# Editing a nanobody against a bacterial aldolase

The target was a protein from Rhodobacterales annotated as 2,4-dihydroxyhept-2-ene-1,7-dioic acid aldolase, possibly just one domain of it. Its binding site was mostly helical, with arginine, lysine and histidine side chains set among hydrophobic patches.

Target sequence: MADDLSSTGRFATGQAYRYMVQLCKHFAHKIPAEVEGDTGSIRFDLGTARLTASPAELTCAVSGADAAAVATLQDIIDRHLARFAFREGFANMDWSPAA

Starting nanobody (VHH, 121 residues): QVQLVESGGGLVQAGGSLRLSCAASGFTDKISFSGWYRQAPGKQRELVAAIYDDGDTDYADFVKGRFTISRGNAKNTVYLQMNSLSVEDTAVYYCATGVWDKVLGYDIDYWGQGTQVTVSS

Predicted starting complex, target first:
Amino acid sequence: MADDLSSTGRFATGQAYRYMVQLCKHFAHKIPAEVEGDTGSIRFDLGTARLTASPAELTCAVSGADAAAVATLQDIIDRHLARFAFREGFANMDWSPAA
Amino acid sequence: QVQLVESGGGLVQAGGSLRLSCAASGFTDKISFSGWYRQAPGKQRELVAAIYDDGDTDYADFVKGRFTISRGNAKNTVYLQMNSLSVEDTAVYYCATGVWDKVLGYDIDYWGQGTQVTVSS
Repeated sequence: MADDLSSTGRFATGQAYRYMVQLCKHFAHKIPAEVEGDTGSIRFDLGTARLTASPAELTCAVSGADAAAVATLQDIIDRHLARFAFREGFANMDWSPAA
Repeated sequence: QVQLVESGGGLVQAGGSLRLSCAASGFTDKISFSGWYRQAPGKQRELVAAIYDDGDTDYADFVKGRFTISRGNAKNTVYLQMNSLSVEDTAVYYCATGVWDKVLGYDIDYWGQGTQVTVSS
């Protein structure tokens, strides 16, 4: 089993692919981030985020060494995604408990 | 210390134009995101326009091509050119900026104090 904790966030939207690309493109200026097909990945110092876009939903799995790292990653994703999904009134993804 | 100062708000007749400015000072790191938000009385704050560090822009649907976000030469000033204003555009307009913090590895958000835009019929 991995030592890291993880949490998966969900956001129902018809624009999932667009938001995934915008998010990954934003971070790629600073840290390793890439899009491959319907998935994206972002490698933060604190851990990782892996995104999956479907026609009706964006999901994001964050993984970090402890609960504090996971909470920080959730906040980073939510704050940045809110910038791109402002037309839909996005505030935060529906995050699962870190485990 | 990071400060954002908005200017250019005021009273304007419907159909008129205003140019809002947001000057950033005190930054030690690179600006990665800038946006204009607005809040009308009794409503939640909403994003009006955004410009990213790669030059891409995005606009709320209600803008309908009337507003343009842009950056100044030094990239520490962001503008919102607002044309064809109507009474529905009356709100306090706020500037927000994301500044990349290389120690933390993500953006820190900063907000201005707001500037009032009032459109009279």

All structures and binding outcomes here were predicted from modelled complexes, not measured. Numbering runs sequentially along each chain rather than following an antibody scheme. Each mutant was made from the best design so far, which I call the parent.

## CDR3 and its partners in CDR1 and CDR2

G105T gave a side chain to CDR3's Gly105, which only grazed target Phe44. Relative to the parent, the predicted interaction was neither clearly stronger nor weaker, and the edit was not kept. Thr105 rested against target Asp45, so there seemed to be room for a small side chain but little reward for one.

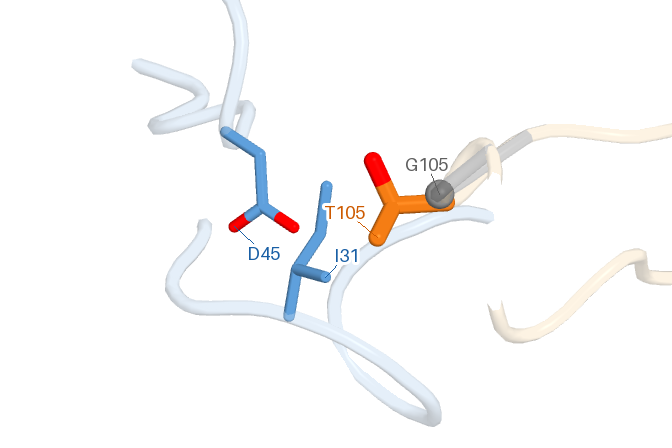
G105T beside target Ile31 and Asp45, with the old side chain gray, the new one orange and target residues blue. The close-ups each come from a single predicted structure, whose polar contacts are dashed; a bond that most other predictions lack is treated as absent in the text.

Y106F and D109E came together in CDR3, where Tyr106 lay against target Thr72 and Ile76, and Asp109 formed salt bridges with target Arg79 and Arg83. The pair weakened predicted affinity and was dropped. The mutant could not be placed reliably on the target. Removing a hydroxyl and adding a methylene are both conservative changes, and either or both could have been responsible.

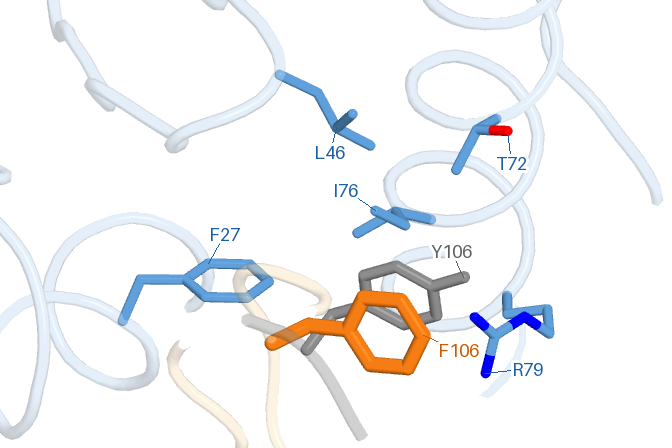
Y106F with target Phe27, Leu46, Thr72, Ile76 and Arg79.

D53G and D107I replaced two aspartates. Asp53 in CDR2 paired with target Lys30. Asp107 in CDR3 hydrogen-bonded to target His26 and His80, made a backbone hydrogen bond to Arg79 and formed a salt bridge with Arg83. For predicted binding, the combination was detrimental, and the parent stayed. No dependable pose emerged. Removing carboxylates from a basic surface was a plausible cause, though the two edits could not be separated.

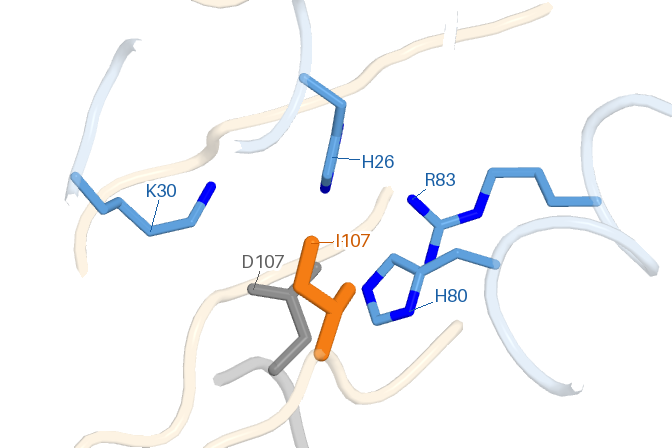
D107I with target His26, Lys30, His80 and Arg83.

D109P put proline in place of the CDR3 aspartate that bridged target Arg79 and Arg83. Under this edit, computed affinity moved downward, so it was discarded. The binding geometry was uncertain, but proline cannot pair with arginine and may also have constrained the loop unfavorably.

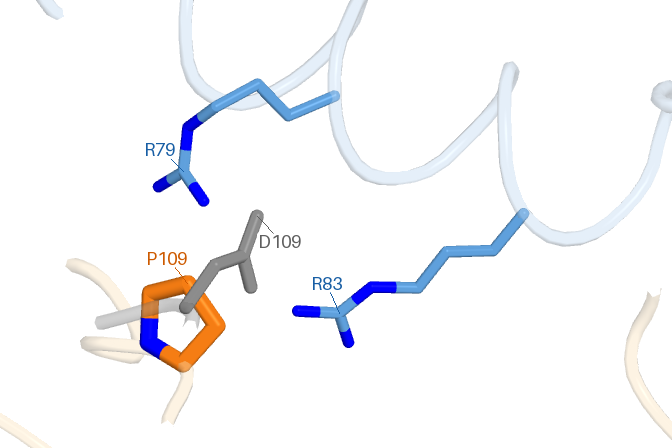
D109P with target Arg79 and Arg83.

F33Y added a hydroxyl to Phe33 in CDR1, whose ring lay against target Arg83. The prediction placed it below the parent, and Phe33 stayed. There was no trustworthy pose to inspect. One possibility was that the space around the ring did not accommodate a polar tip.

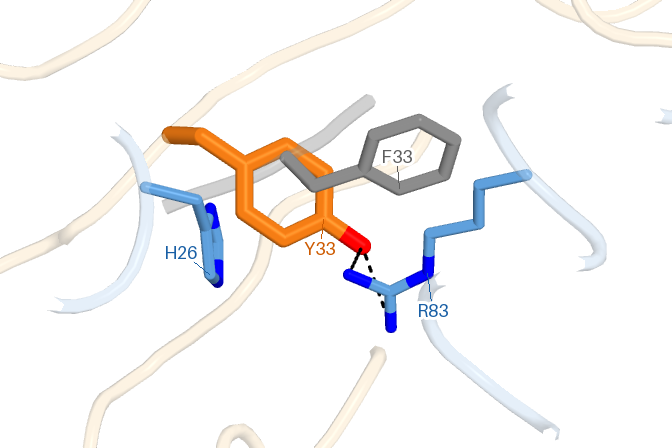
F33Y with target His26 and Arg83.

D58V was combined with D107L. In CDR2, Asp58 formed salt bridges with target Arg18 and Arg87 and leaned on Phe86, while binder Asp107 engaged target His26, Arg79, His80 and Arg83. Compared with the parent, the modelled interaction was weaker, and neither edit was kept. The complex was poorly defined. Both edits put hydrocarbon where a carboxylate had polar partners, which probably contributed.

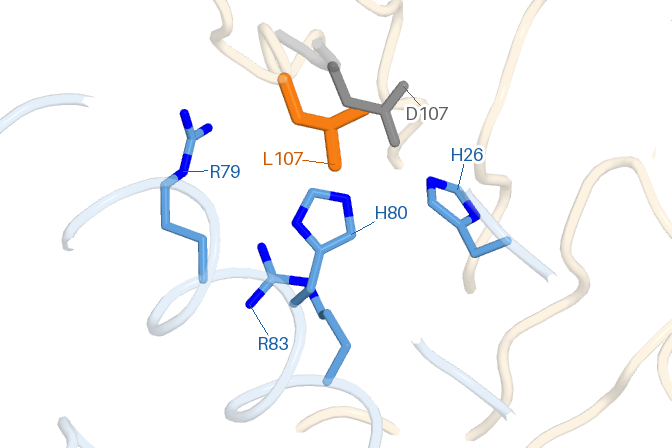
D107L with target His26, Arg79, His80 and Arg83.

G98A added a methyl group to Gly98 in CDR3, which brushed target Arg83. This edit improved predicted affinity, and the mutant became the parent. Ala98 touched Arg83 just as lightly, so its contacts did not explain the gain. Alanine may have steadied the loop by restricting its backbone.

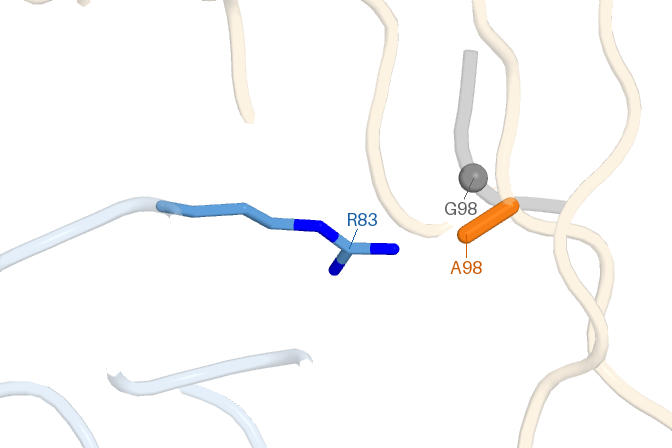
G98A with target Arg83.

## Around the target's histidines and arginines

Y106W and D107L changed neighboring CDR3 residues. In the new parent, Tyr106 nestled against target Phe44, Leu46, Thr72 and Ile76. Binder Asp107 retained its hydrogen bonds to target His26, His80 and Arg79, without the Arg83 salt bridge. As far as predicted binding went, the pair was about neutral and was not adopted. However, the nanobody sat differently: Trp106 had no consistent partner, and Leu107 touched target Thr13 and Ala56. The tie therefore said little about whether the original site tolerated these side chains.

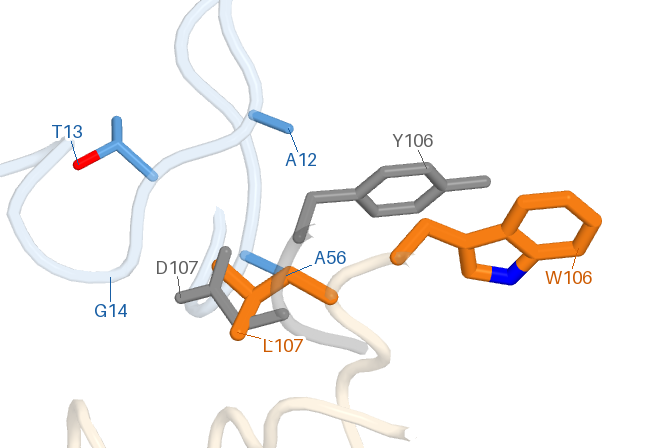
D107L and Y106W with target Ala12, Thr13, Gly14 and Ala56, the old binder superimposed on the new pose.

F33M and Y106F removed the CDR1 ring lying on target Arg83 and the hydroxyl of the tyrosine facing target Phe44, Leu46, Thr72 and Ile76. Expected affinity fell sharply, and both edits were dropped. No reliable pose was found. Y106F had now appeared in two unfavorable pairs, but never alone, so the hydroxyl's own value was unresolved.

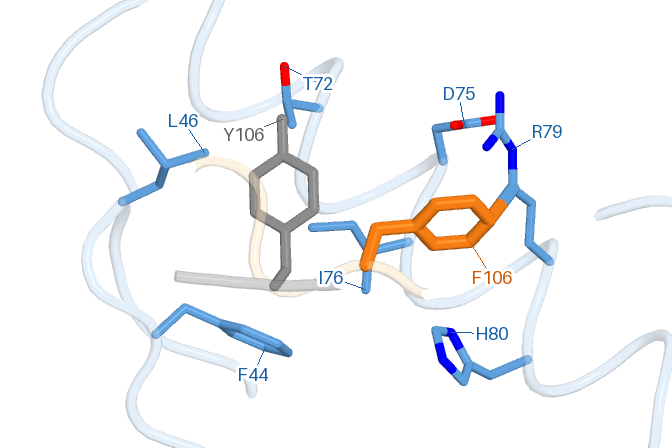
Y106F with target residues including Phe44, Leu46, Thr72 and Ile76.

D109E, this time alone, lengthened the acidic side chain that paired with target Arg79 and Arg83. It ranked below the parent in the prediction and was not kept. Glu109 held the salt bridge to Arg83 but lost the one to Arg79. Charge alone seemed insufficient, with the shorter aspartate better positioned to engage both.

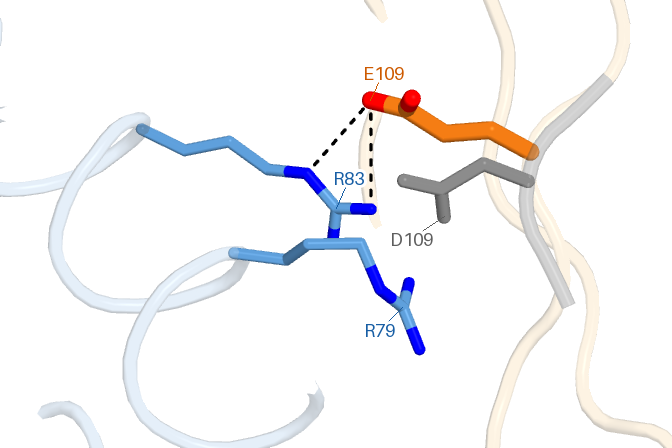
D109E with target Arg79 and Arg83.

D107Y replaced the aspartate hydrogen-bonded to target His26, His80 and Arg79 with a large aromatic residue. Relative to the parent, it made the predicted interaction far weaker, and Asp107 stayed. The mutant's placement was uncertain. A phenol ring probably could not stand in for a compact carboxylate between the histidines.

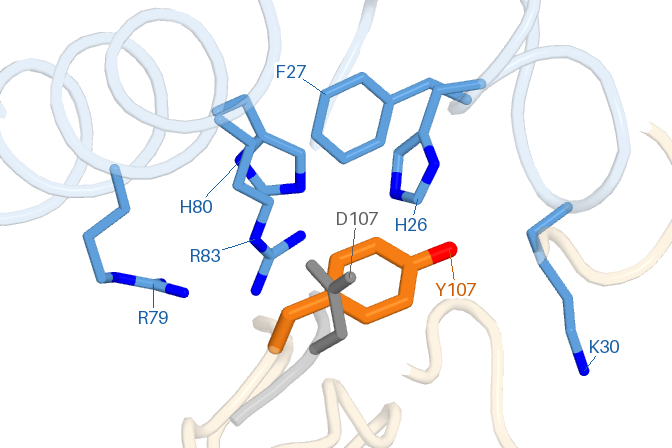
D107Y laid onto the earlier design's pose, with target His26, Phe27, Lys30, Arg79, His80 and Arg83.

## From target His26 to Ile31, and across to Arg87

K30D in CDR1 and D54Q in CDR2 changed two residues without stable target contacts in this parent, although Asp54 had paired with target Lys25 in the starting model. Together they improved computed affinity, and both were carried forward. Binder Asp30 formed a salt bridge with target Lys30, which lost its pairing with binder Asp29, and Gln54 hydrogen-bonded to target His29. Reversing a positive charge near a lysine could have helped, as could glutamine's longer reach, but neither edit was tested alone.

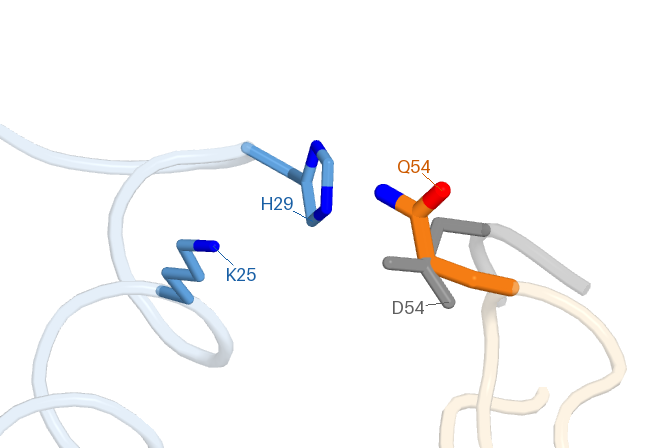
D54Q with target Lys25 and His29.

S32D put an acid at CDR1's Ser32, which lightly touched target His26. For modelled binding it was roughly neutral, so the parent stayed. Asp32 pressed against His26 and paired with target Lys30, and binder Asp107 regained its salt bridge to target Arg83. Meanwhile, binder Tyr52 lost a hydrogen bond to the Arg83 backbone. The gains may have been offset by that loss and by the cost of stripping water from another charge.

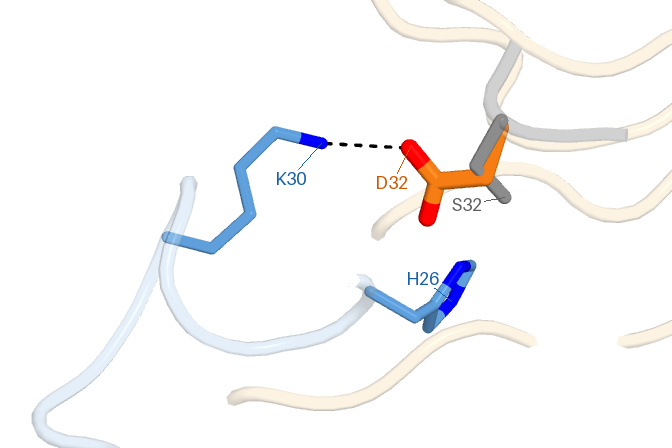
S32D with target His26 and Lys30.

D58A and D107K trimmed the CDR2 aspartate contacting target Phe86 and Arg87 and reversed the charge facing target His26 and His80. Under these edits, predicted affinity dropped steeply, and they were discarded. The model gave no credible placement. Lysine would be expected to suit this basic region poorly, but losing the Arg87 salt bridge could also have mattered.

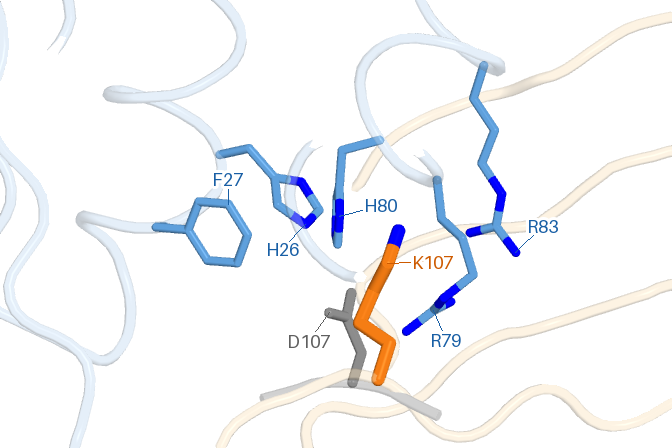
D107K with target His26, Phe27, Arg79, His80 and Arg83.

W100I replaced Trp100 in CDR3, which lay across target Phe27, Lys30 and Ile31. The calculation placed it far below the parent, and tryptophan was retained. No convincing pose resulted. Isoleucine is also hydrophobic, but its small, branched side chain probably could not cover the same surface as a broad, flat indole.

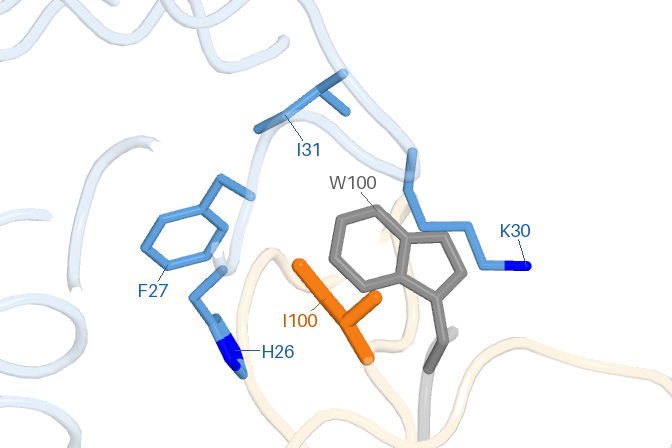
W100I with target His26, Phe27, Lys30 and Ile31.

## The interface rim and the helix bearing target Arg83

L104W enlarged Leu104 in CDR3, which only skimmed target Asp45. It made the predicted interaction much weaker than the parent's and was dropped. Trp104 found no lasting target contact, while binder Asp107 gained packing against target His80. These contacts did not account for so large a loss, though the bulky ring might have altered the loop's preferred shape.

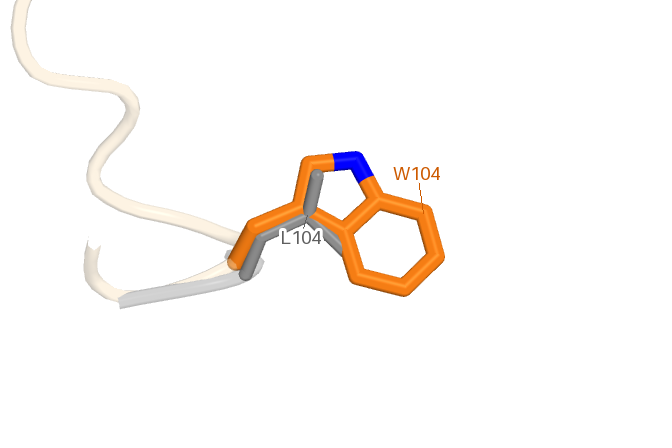
L104W, with no target residue near enough to be drawn.

S32T added a methyl group to CDR1's Ser32, still in glancing contact with target His26. The edit greatly improved predicted affinity, and this mutant became the parent. Thr32 also just grazed His26, leaving the gain unexplained by contacts. Its branched side chain may have helped hold CDR1 in shape next to binder Phe33.

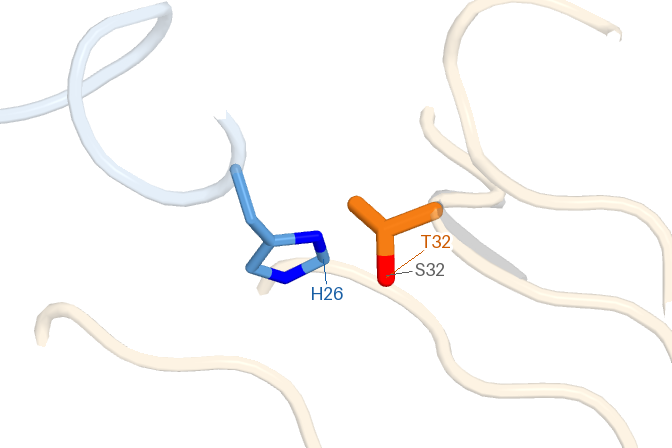
S32T with target His26.

Y59F was paired with D107T. Tyr59 in CDR2 made a backbone hydrogen bond to target Arg87, and binder Asp107 still bonded to target His26, His80 and Arg79. For predicted binding, the pair was strongly detrimental and was not kept. The pose was unresolved. Phenylalanine could in principle preserve a backbone bond, making the lost carboxylate the likelier cause, though this mutant did not isolate it.

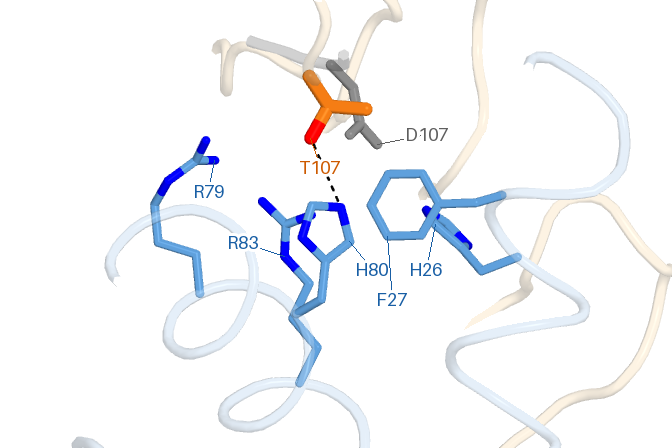
D107T with target His26, Phe27, Arg79, His80 and Arg83.

F33E and D58T replaced the CDR1 ring on target Arg83 and the CDR2 aspartate contacting target Phe86 and Arg87. Computed affinity moved far downward, and the parent stayed. Glu33 formed a salt bridge with Arg83, but Thr58 had no regular partner. Binder Tyr52 also lost its packing and hydrogen bond with Arg83, and binder Asp53 lost a hydrogen bond to target His26. The new charge pair apparently could not compensate for the wider disruption.

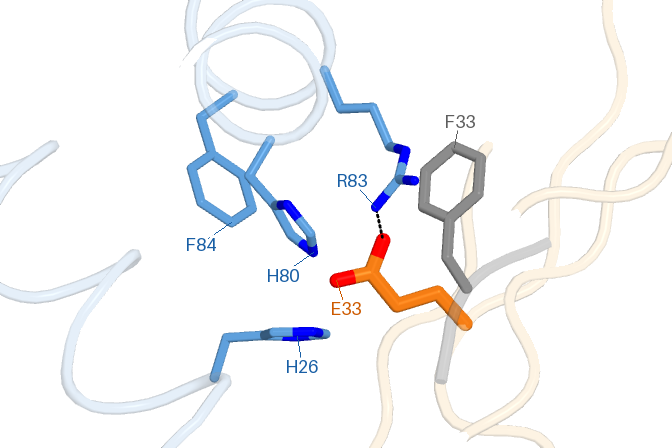
F33E with target His26, His80, Arg83 and Phe84.

## The whole interface

The best design carried K30D, S32T, D54Q and G98A. It was predicted to bind far better than the starting nanobody, and its interface was modelled with confidence.

Final sequence: QVQLVESGGGLVQAGGSLRLSCAASGFTDDITFSGWYRQAPGKQRELVAAIYDQGDTDYADFVKGRFTISRGNAKNTVYLQMNSLSVEDTAVYYCATAVWDKVLGYDIDYWGQGTQVTVSS

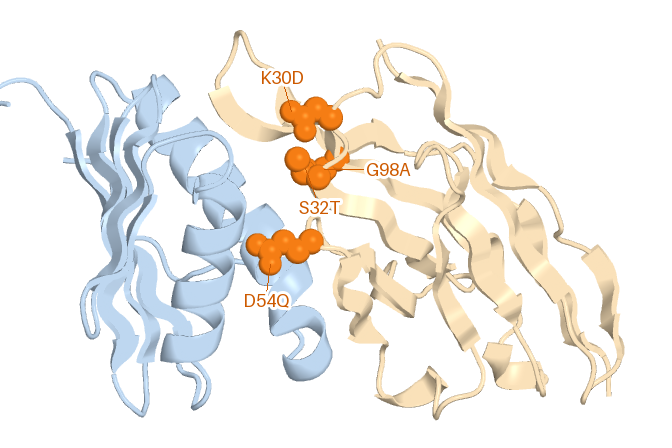
The final complex, with the target pale blue, the binder pale orange and side chains that differ from the start shown as orange spheres.

The predictions favored a binder that met this basic surface with well-placed aspartates: Asp107 at target His26 and His80, Asp109 between target Arg79 and Arg83, and Asp58 at target Arg87, although Asp58 was only ever changed alongside another residue. They also favored aromatic packing, with Trp100 on target Phe27, Lys30 and Ile31, Phe33 on target Arg83 and, on less direct evidence, Tyr106 on the patch around target Ile76. Binder Tyr52, Leu47 and Asp61 contacted the target stretch from Arg83 to Arg87 but were never varied.

Around that core, the predictions preferred the small side chains of Ala98 and Thr32, along with the combination of Asp30 and Gln54 facing target Lys30 and His29. They argued against removing or lengthening the central aspartates, replacing the rings at binder positions 33 and 100, putting tryptophan at position 104, or assuming that an extra salt bridge would mean a better binder.